# Designing a Minibinder against a WYL Domain-Containing Protein

The target is the WYL domain-containing protein from Rhizobium meliloti, shown here as a sequence that may be one domain of it.

Target sequence: MSFLLPDGVARWMGPLVISAVGLTVIFGNPITVQALCSGTHNCAIEWVGALSGWAALGGALLTIFVMTQQLEEQRRQSDFMTGNGSPDAYIALAVDQDEELLRWFPMLEIVVVNRNRRQLTIREFRFQSSDDRFDVFVKSVEQGGVERPMPLSMQLRTRYPHAHIAGKEEGQKAERCRILCHISERGEFRHFPQNPDLLRSIYMKVQLLGEYRDAINTPVALEAEANIQL

Starting binder sequence: SEEEKKLTKEAAEIILDVTKDYLDKTDDEDLKELRKKLEKARDDGDKEDFYKYGKKLLDKIRDGDLDKETYQKIGNGAVDAVKVFMKLEQ

Computed backbone of the complex, before any changes:
């Protein structure tokens, strides 16, 4: 309050306000004050002036960070209330068997969960692995216990499941589908090796492309990745 | 053979261990029945019943609402069970 005259020191009020903020920060760390301004009055004024710009920037960045956290929470609440939940995808190794052979074969399974009210269509996927000899192609799409197999001639050729996953209804579990894929090595079906020393950890990633069934066919992209032992 | 029965017991135990937490929480009578059948296959060392009921159990669990970690853990358990039988072919 004893900062002298109100209008006669408008030049001083600006620096004093900035200095007070800067000095409050510096008083919270006395070691910093001593390191920056050992023994000179003009050094303190120059450093306070420089630091006030950085203090304002720091305050703005902190505000942006806090607002970003609040916007994420608001978006999450809005998605819940409107049924606009984000879809998820997972991949994992699965097994299948030929009933005649009574042995398991390795398969890749892609699970897609639709938490949105709109129907989700997964049109296609793209595949990447750490070993480019491996590839995956759709065998079947299963939803609600009903399996839709691809023709045998396409099972080592297609990555177009055209999976339609119903929209989530209030009070119900989110609908999901399972895209079961053959794993091939150089165009042939992959089997489990005879020797466990030949099993390898293969990094695999799928990128699912599709759209919601709405007026504009809103595009949807999902990713799923895992290390798969083959 | 006795070795095949021993390995079948080991493989079935892997599947039962990997699925234990999920099966302990469920009230699904079909899952409980499949668990019992897999336990019988383990106790008898029956390789044919292991592959049959093991796959049926894993398929039925996958129809559930599993999170990513549980889903992937169960898939890895299936590989571990198959590894047990690779010992026979060495």
């Amino acid at each position: 309050m004893s900062f002298l005259l109100p209008d006669g020191v408008a030049r001083w009020m600006g620096p004093l306000v900035i200095s007070a903020v800067g000095l409050t920060v510096i008083f919270g760390n006395p070691i910093t004050v001593q390191a920056l301004c050992s023994g000179t009055h003009n050094c303190a004024i120059e450093w306070v002036g420089a630091l006030s710009g950085w203090a304002a920037l720091g305050g703005a960045l902190l505000t942006i960070f806090v607002m970003t956290q609040q916007l994420e929470e608001q978006r999450r609440q809005s998605d819940f209330m409107t049924g606009n939940g984000s879809p998820d995808a997972y991949i994992a190794l699965a097994v299948d068997q030929d009933e005649e052979l009574l042995r398991w074969f390795p398969m890749l399974e892609i699970v897609v969960v639709n938490r949105n009210r709109r129907q989700l269509t997964i049109r296609e996927f793209r595949f990447q692995s750490s070993d480019d000899r491996f590839d995956v192609f759709v065998k079947s799409v299963e939803q609600g216990g009903v399996e839709r197999p691809m023709p045998l001639s396409m099972q080592l050729r297609t990555r177009y499941p055209h999976a339609h996953i119903a929209g989530k209804e209030e009070g119900q579990k989110a609908e999901r589908c399972r895209i079961l894929c053959h794993i091939s090595e150089r165009g042939e079906f992959r089997h489990f090796p005879q020797n466990p020393d030949l099993l390898r950890s293969i990094y695999m990633k799928v990128q699912l492309l599709g759209e919601y069934r709405d007026a504009i066919n809103t595009p949807v992209a999902l990713e799923a990745e895992a290390n798969i032992q083959l | 053979s006795e070795e095949e029965k021993k390995l079948t017991k080991e493989a079935a135990e892997i599947i039962l261990d990997v699925t234990k937490d999920y099966l302990d929480k469920t009230d699904d009578e079909d899952l409980k029945e499949l668990r019992k059948k897999l336990e019988k296959a383990r106790d008898d060392g029956d390789k044919e019943d292991f592959y049959k009921y093991g796959k049926k159990l894993l398929d039925k669990i996958r129809d559930g609402d599993l999170d990513k970690e549980t889903y992937q853990k169960i898939g890895n358990g299936a590989v571990d069970a198959v590894k047990v039988f690779m010992k026979l072919e060495q």

Everything reported below is calculated: whether a candidate counts as better or worse rests on how a structure prediction model scores its interface with the target, not on a laboratory measurement.

## 1. Tyr51 and Asp65

The first candidate carries two replacements, Y51R/D65N. In the starting binder, Tyr51 sits on helix 3, where it packs against the target's Leu102, Arg103 and Trp104 and its backbone hydrogen-bonds to Trp104. Asp65 lies in the loop before helix 4 and forms a salt bridge with the target's Arg176.

The pair is predicted to be advantageous, and both replacements enter the working design. Arg51 now packs on the target's Gln97, Leu102 and Trp104, while Asn65 keeps hold of Arg176 through a hydrogen bond, as a neutral side chain can no longer form a salt bridge. Elsewhere, binder residues Ile15 and Phe50 lose their contact with Trp104 and Glu48 loses Leu102, but Gln72 gains Ala92, Val79 gains Phe192 and Val82 gains Val95. The gain may come from this wider rearrangement; the two replacements cannot be credited separately.

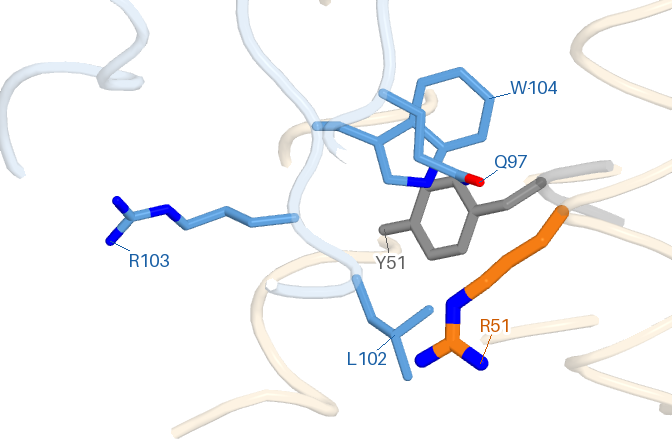
Close-up of Y51R with target residues Gln97, Leu102, Arg103 and Trp104; the old side chain is gray, the new one orange and the target's residues blue. Throughout, dashed lines are the polar contacts of just the one model drawn; the description keeps to bonds found in a majority of the models.

## 2. Arg51 and Asn76

The next candidate is R51P/N76S. Arg51, on helix 3, packs on the target's Gln97, Leu102 and Trp104. Asn76, on helix 4, makes only marginal contact with the target's Leu93, Asn227, Ile228 and Gln229.

The modelled interface deteriorates sharply, and the working design stays unchanged. Neither new residue can be placed with confidence against the target. Proline is poorly suited to the interior of a helix, so R51P is the likelier culprit, but with N76S present this remains an inference.

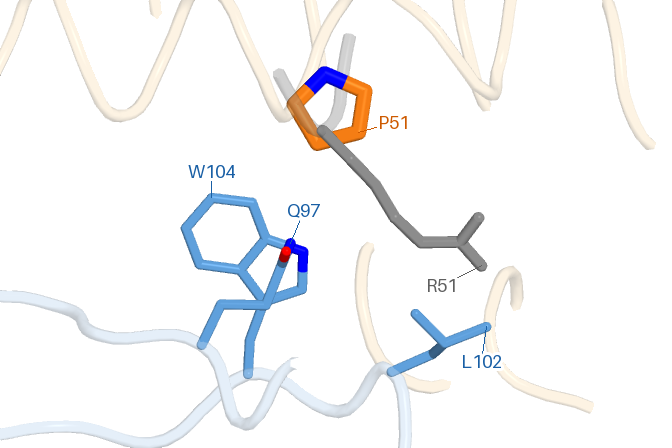
Close-up of R51P, laid onto the earlier design's pose, with target residues Gln97, Leu102 and Trp104.

## 3. Leu58

A single replacement follows, L58M. Leu58 is on helix 3 and only grazes the target's Val95.

Despite that slight contact, the candidate ranks far worse than the working design, which is kept. The model gives Met58 no dependable position at the interface. Both side chains are hydrophobic and similar in size, so the recorded contacts do not explain so large a loss.

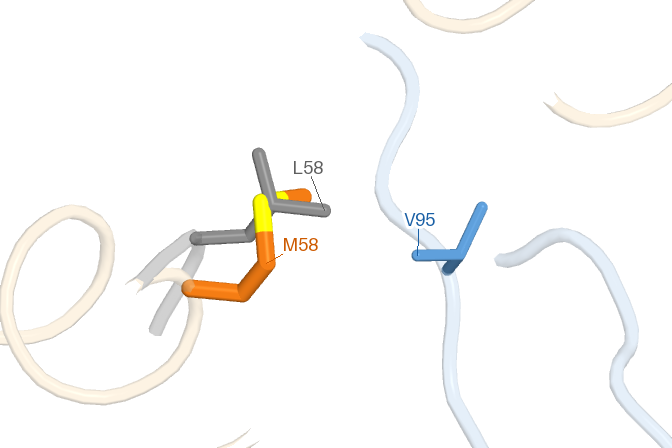
Close-up of L58M, laid onto the earlier design's pose, with target residue Val95.

## 4. Lys55

Here the replacement is K55Y, again on helix 3. Lys55 forms a salt bridge with the target's Asp96 and packs on Gln97 and Trp104.

This replacement is predicted to be severely damaging and is not carried forward. The binder loses its confident placement, so no reliable new contacts can be described for Tyr55. A probable reason is charge: tyrosine offers an aromatic ring to Trp104 but no positive group to pair with Asp96.

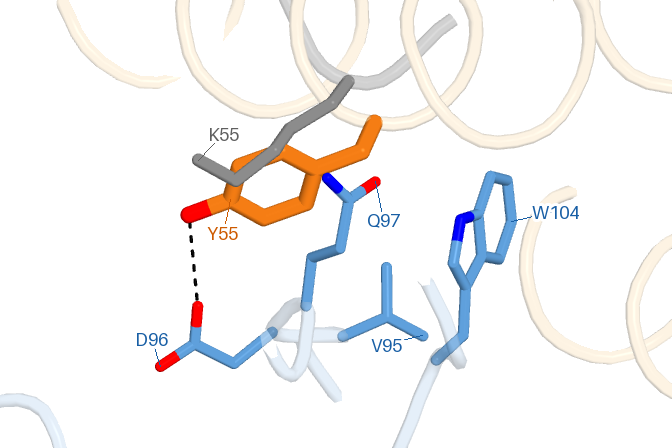
Close-up of K55Y with target residues Val95, Asp96, Gln97 and Trp104.

## 5. Lys55 and Lys83

This candidate combines K55I/K83P. Lys55 is the same helix 3 residue, paired with the target's Asp96 and packed on Gln97 and Trp104. Lys83 belongs to helix 4 and packs on the target's Phe192, Pro196 and Leu230.

The candidate scores far below the working design, which remains as it was. Neither Ile55 nor Pro83 has a trustworthy pose. Isoleucine cannot replace the charge facing Asp96, and proline tends to disturb a helix; either could contribute, and the pair does not show which matters more.

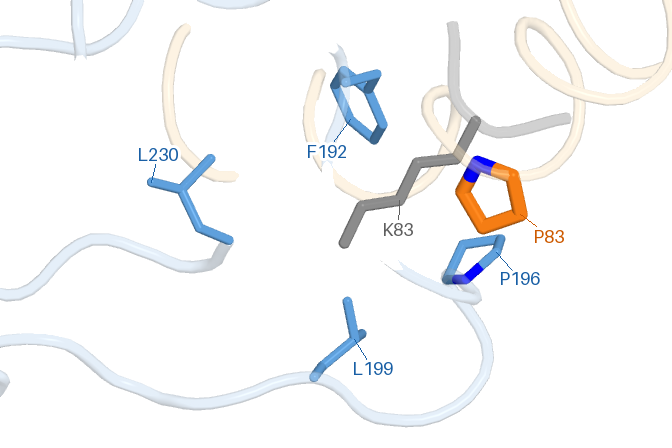
Close-up of K83P, laid onto the earlier design's pose, with target residues Phe192, Pro196, Leu199 and Leu230.

## 6. Phe50 and Phe85

Two phenylalanines change together in F50Y/F85S. In the working design, Phe50 on helix 3 has no steady contact with the target, whereas Phe85 on helix 4 packs on the target's Trp104.

The interface is predicted to collapse, and neither replacement is kept. No confident contacts remain for Tyr50 or Ser85. Serine is small and polar, so the loss of an aromatic partner for Trp104 is a plausible reason, though the part played by F50Y cannot be separated here.

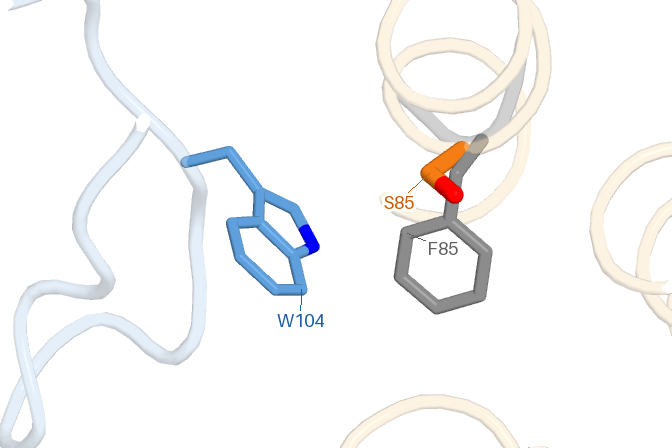
Close-up of F85S with target residue Trp104.

## 7. Gln72 and Phe85

The candidate Q72P/F85L alters two helix 4 positions. The side chain of Gln72 hydrogen-bonds to the backbone of the target's Ile91 and packs on Ala92. Phe85 packs on the target's Trp104.

Against the working design, the pair ranks far worse and is set aside. The model does not settle on a position for either new residue. Proline has no side-chain group able to replace glutamine's hydrogen bond, while leucine remains hydrophobic but gives up the aromatic ring. The first change looks the more disruptive, yet the combination leaves that unproven.

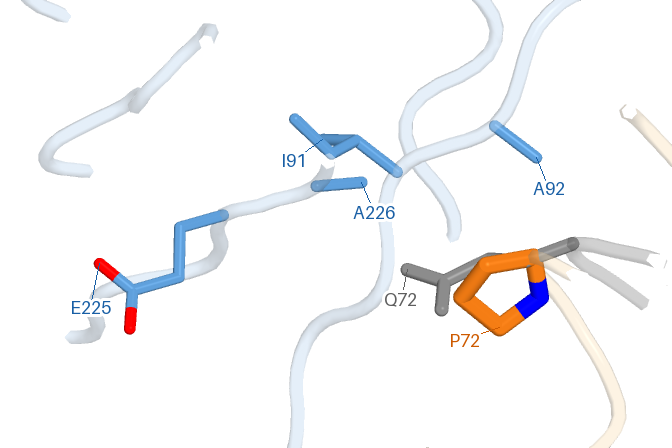
Close-up of Q72P with target residues Ile91, Ala92, Glu225 and Ala226.

## 8. Lys68

K68I is tried alone. Lys68 stands near the start of helix 4, where it packs on the target's Tyr90.

The prediction is strongly unfavorable, and Lys68 stays in the working design. Ile68 cannot be placed confidently. The replacement removes a positive charge and shortens the side chain, which may weaken the contact with Tyr90, but that single contact hardly accounts for the size of the effect.

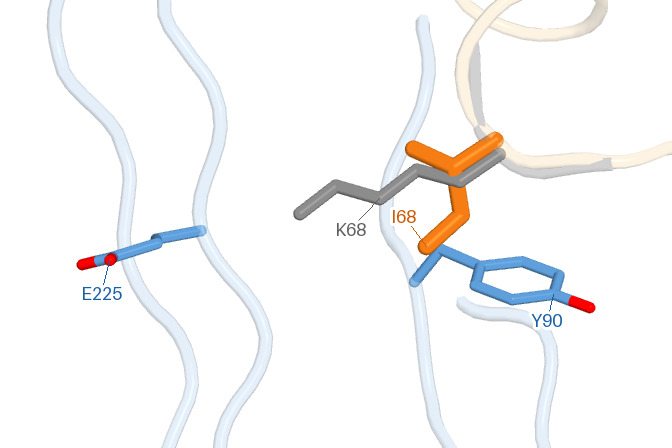
Close-up of K68I, laid onto the earlier design's pose, with target residues Tyr90 and Glu225.

## 9. Met86

The replacement M86R lies toward the end of helix 4. Met86 packs on the target's Phe192.

This candidate ranks better than the working design and takes its place, so Arg86 is carried forward. The new side chain still packs on Phe192, although it also comes close to the target's Arg103, a like charge that would normally be unfavorable. Elsewhere, the binder's Arg62 loses its packing on the target's Ala94. The contacts do not clearly explain the improvement; they show only that arginine can preserve the Phe192 contact.

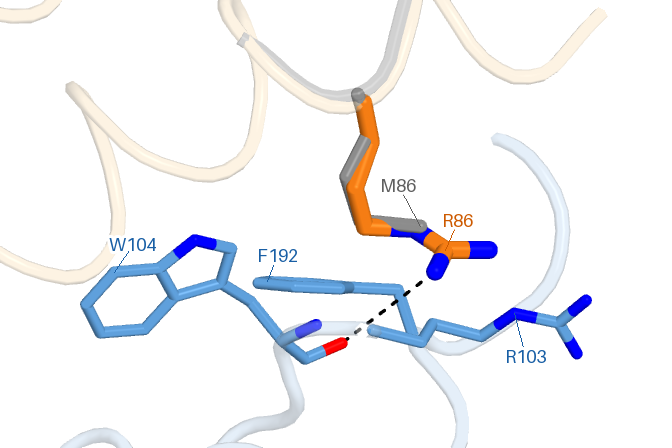
Close-up of M86R with target residues Arg103, Trp104 and Phe192.

## 10. Phe50

F50Y now appears by itself, in the design containing Arg86. In this version Phe50 packs on the target's Trp104.

The replacement is predicted to be highly damaging, and phenylalanine is retained. Tyr50 has no reliable pose. Since the aromatic ring is preserved, the added polar hydroxyl is the likely difference, perhaps poorly accommodated beside Trp104. The result also suggests that F50Y could have contributed to the earlier failure with F85S.

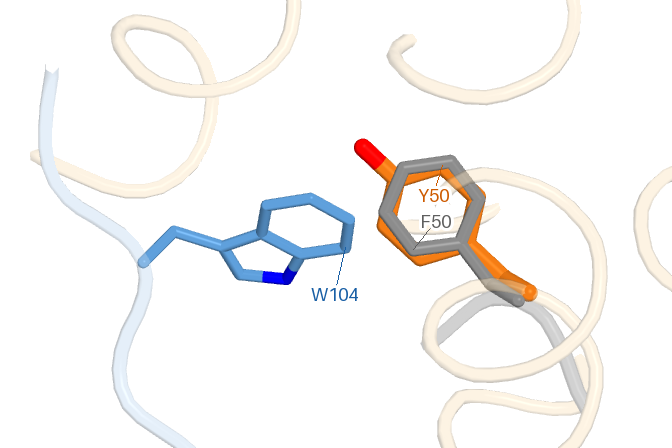
Close-up of F50Y, laid onto the earlier design's pose, with target residue Trp104.

## 11. Arg62 and Leu66

The next candidate is R62Y/L66R. Arg62, on helix 3, forms a salt bridge with the target's Glu109 and packs on Arg178, despite the like charge there. Leu66 is in the loop before helix 4; its backbone, not its side chain, hydrogen-bonds to the target's Tyr90 and Arg176.

The modelled interface deteriorates badly, and the working design does not change. Confident placement is lost for both residues. Tyr62 cannot form the salt bridge with Glu109, while Arg66 adds positive charge in a region that already contains the target's Arg176. Both are possible causes, and neither is isolated.

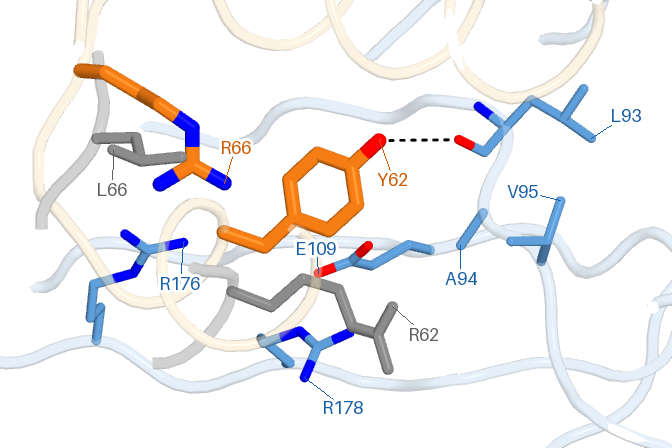
Close-up of R62Y and L66R with target residues Leu93, Ala94, Val95, Glu109, Arg176 and Arg178.

## 12. Leu66 and Arg86

L66Q/R86L pairs the loop position with the end of helix 4. Leu66 still provides backbone hydrogen bonds to the target's Tyr90 and Arg176. Arg86 packs on the target's Phe192 and lies near the like-charged Arg103.

Far from being tolerated, the pair scores well below the working design and is discarded. No dependable contacts survive at either position. Leu86 would relieve the like-charge proximity, so that feature does not explain the result, and the contacts do not reveal which replacement is responsible.

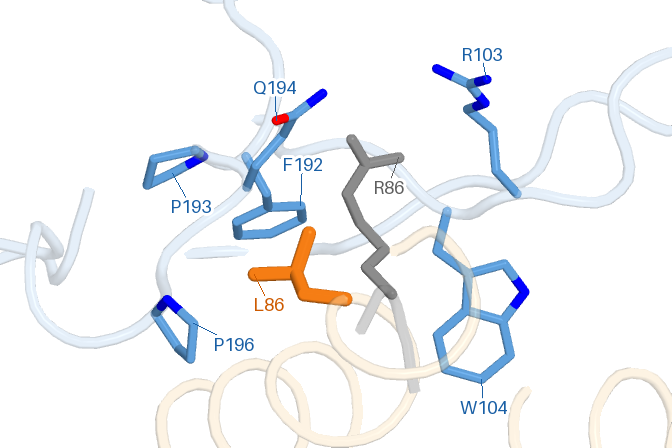
Close-up of R86L with target residues Arg103, Trp104, Phe192, Pro193, Gln194 and Pro196.

## 13. Arg62

A single replacement, R62L, returns to helix 3. Arg62 pairs with the target's Glu109 and packs on Arg178.

The candidate ranks far worse, leaving Arg62 in place. Leu62 is not positioned with confidence. Leucine is hydrophobic and uncharged, so losing the salt bridge with Glu109 is the most likely reason, and the same loss would have applied to Tyr62.

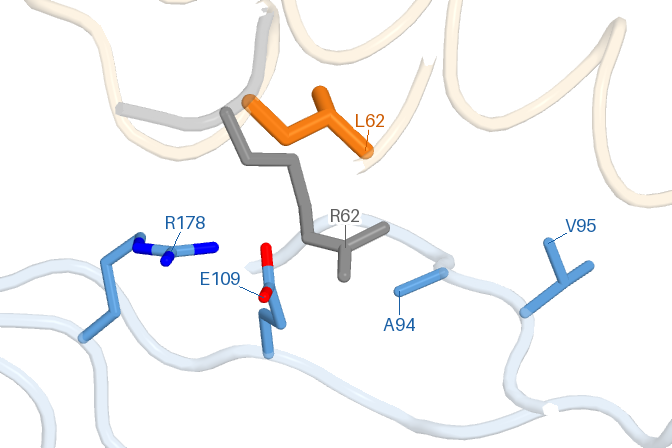
Close-up of R62L, laid onto the earlier design's pose, with target residues Ala94, Val95, Glu109 and Arg178.

## 14. Arg51

R51D reverses the charge at a helix 3 position already altered once. Arg51 currently packs on the target's Gln97 and Leu102.

The replacement is predicted to be advantageous, and Asp51 joins the working design. It hydrogen-bonds to the target's Gln97 and Trp104 and packs on both, giving up Leu102. In addition, Val79 gains packing on Val95 and the side chain of Arg86 gains a hydrogen bond to the backbone of Pro193, while Lys83 loses Leu230. A short, polar side chain that can hydrogen-bond appears to suit this spot.

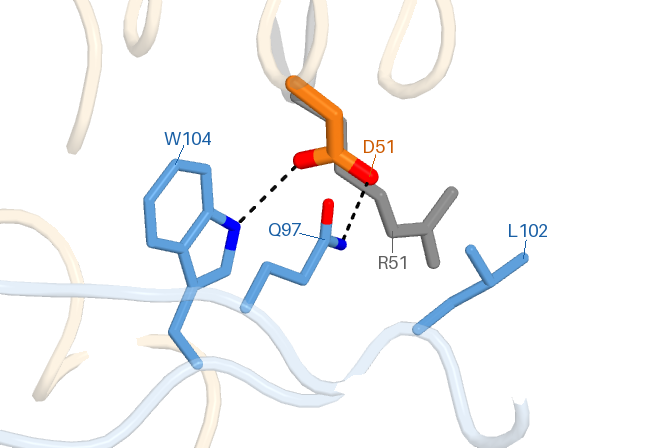
Close-up of R51D with target residues Gln97, Leu102 and Trp104.

## 15. Asn65 and Arg86

The last candidate is N65H/R86E. Asn65, in the loop, packs on the target's Lys173. Arg86, on helix 4, packs on the target's Phe192 and hydrogen-bonds through its side chain to the backbone of Pro193.

The pair is predicted to be tolerated: it scores about level with the working design, which is therefore kept. His65 maintains the contact with Lys173, and Glu86 still packs on Phe192 but loses the hydrogen bond to Pro193. Preserved packing may explain the near-equal result, although opposing effects could also cancel.

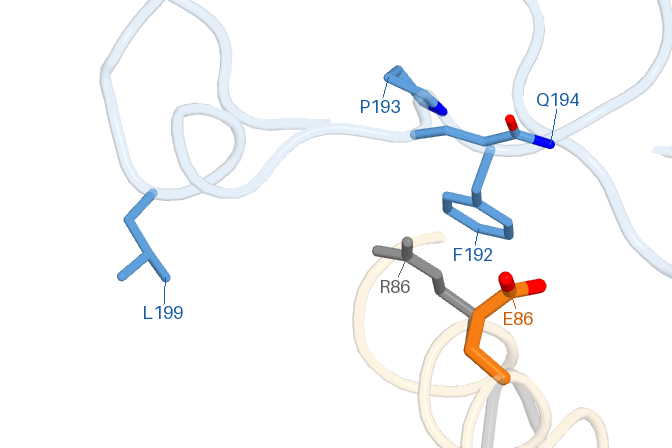
Close-up of R86E with target residues Phe192, Pro193, Gln194 and Leu199.

## The final design

The best design overall is the one reached with R51D. Relative to the starting binder it carries Y51D/D65N/M86R, and it ranks far better, with a confidently predicted interface.

Final binder sequence: SEEEKKLTKEAAEIILDVTKDYLDKTDDEDLKELRKKLEKARDDGDKEDFDKYGKKLLDKIRDGNLDKETYQKIGNGAVDAVKVFRKLEQ

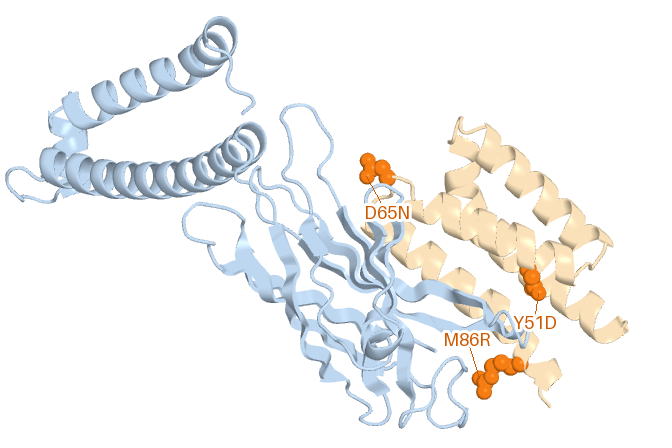
The whole final complex, with the target in pale blue, the binder in pale orange and the side chains that differ from the start as orange spheres.

## What this target wants from a binder

The predictions favor a binder that covers the target's Trp104 and Phe192 with hydrophobic side chains and surrounds them with well-matched polar contacts. In the final design, Phe50, Val82 and Phe85 pack on Trp104, while Val79 and Val82 reach Phe192. Position 50 favors phenylalanine over tyrosine. Position 85 probably needs a large aromatic residue, but serine and leucine were each tried only alongside another replacement. Leu58 is also best kept, for reasons the contacts leave open.

Charge matters on helix 3. Lys55 faces the target's Asp96 and Arg62 faces Glu109; every uncharged replacement tried at these positions fares far worse, including K55Y and R62L alone. Asp63, which pairs with the target's Arg178, fits the same pattern but is untested. On helix 4, Lys68 is favored over isoleucine beside Tyr90. Gln72 and the untested Tyr71 add hydrogen bonds, to the backbone of Ile91 and to Glu109 respectively.

Some positions allow more freedom. At position 51, aspartate improves on arginine, which itself arrived in a favorable pair. Asparagine serves at position 65, with histidine tolerated in combination. At position 86, arginine is favored over methionine, and glutamate holds level when paired with N65H; leucine fails, but only together with L66Q.

What to avoid, on these predictions, is removing the positive charges opposite Asp96 and Glu109 or adding a hydroxyl at position 50. Proline within the helices is also a poor prospect: all three candidates containing it rank far worse, though each carries a second replacement that could share the blame.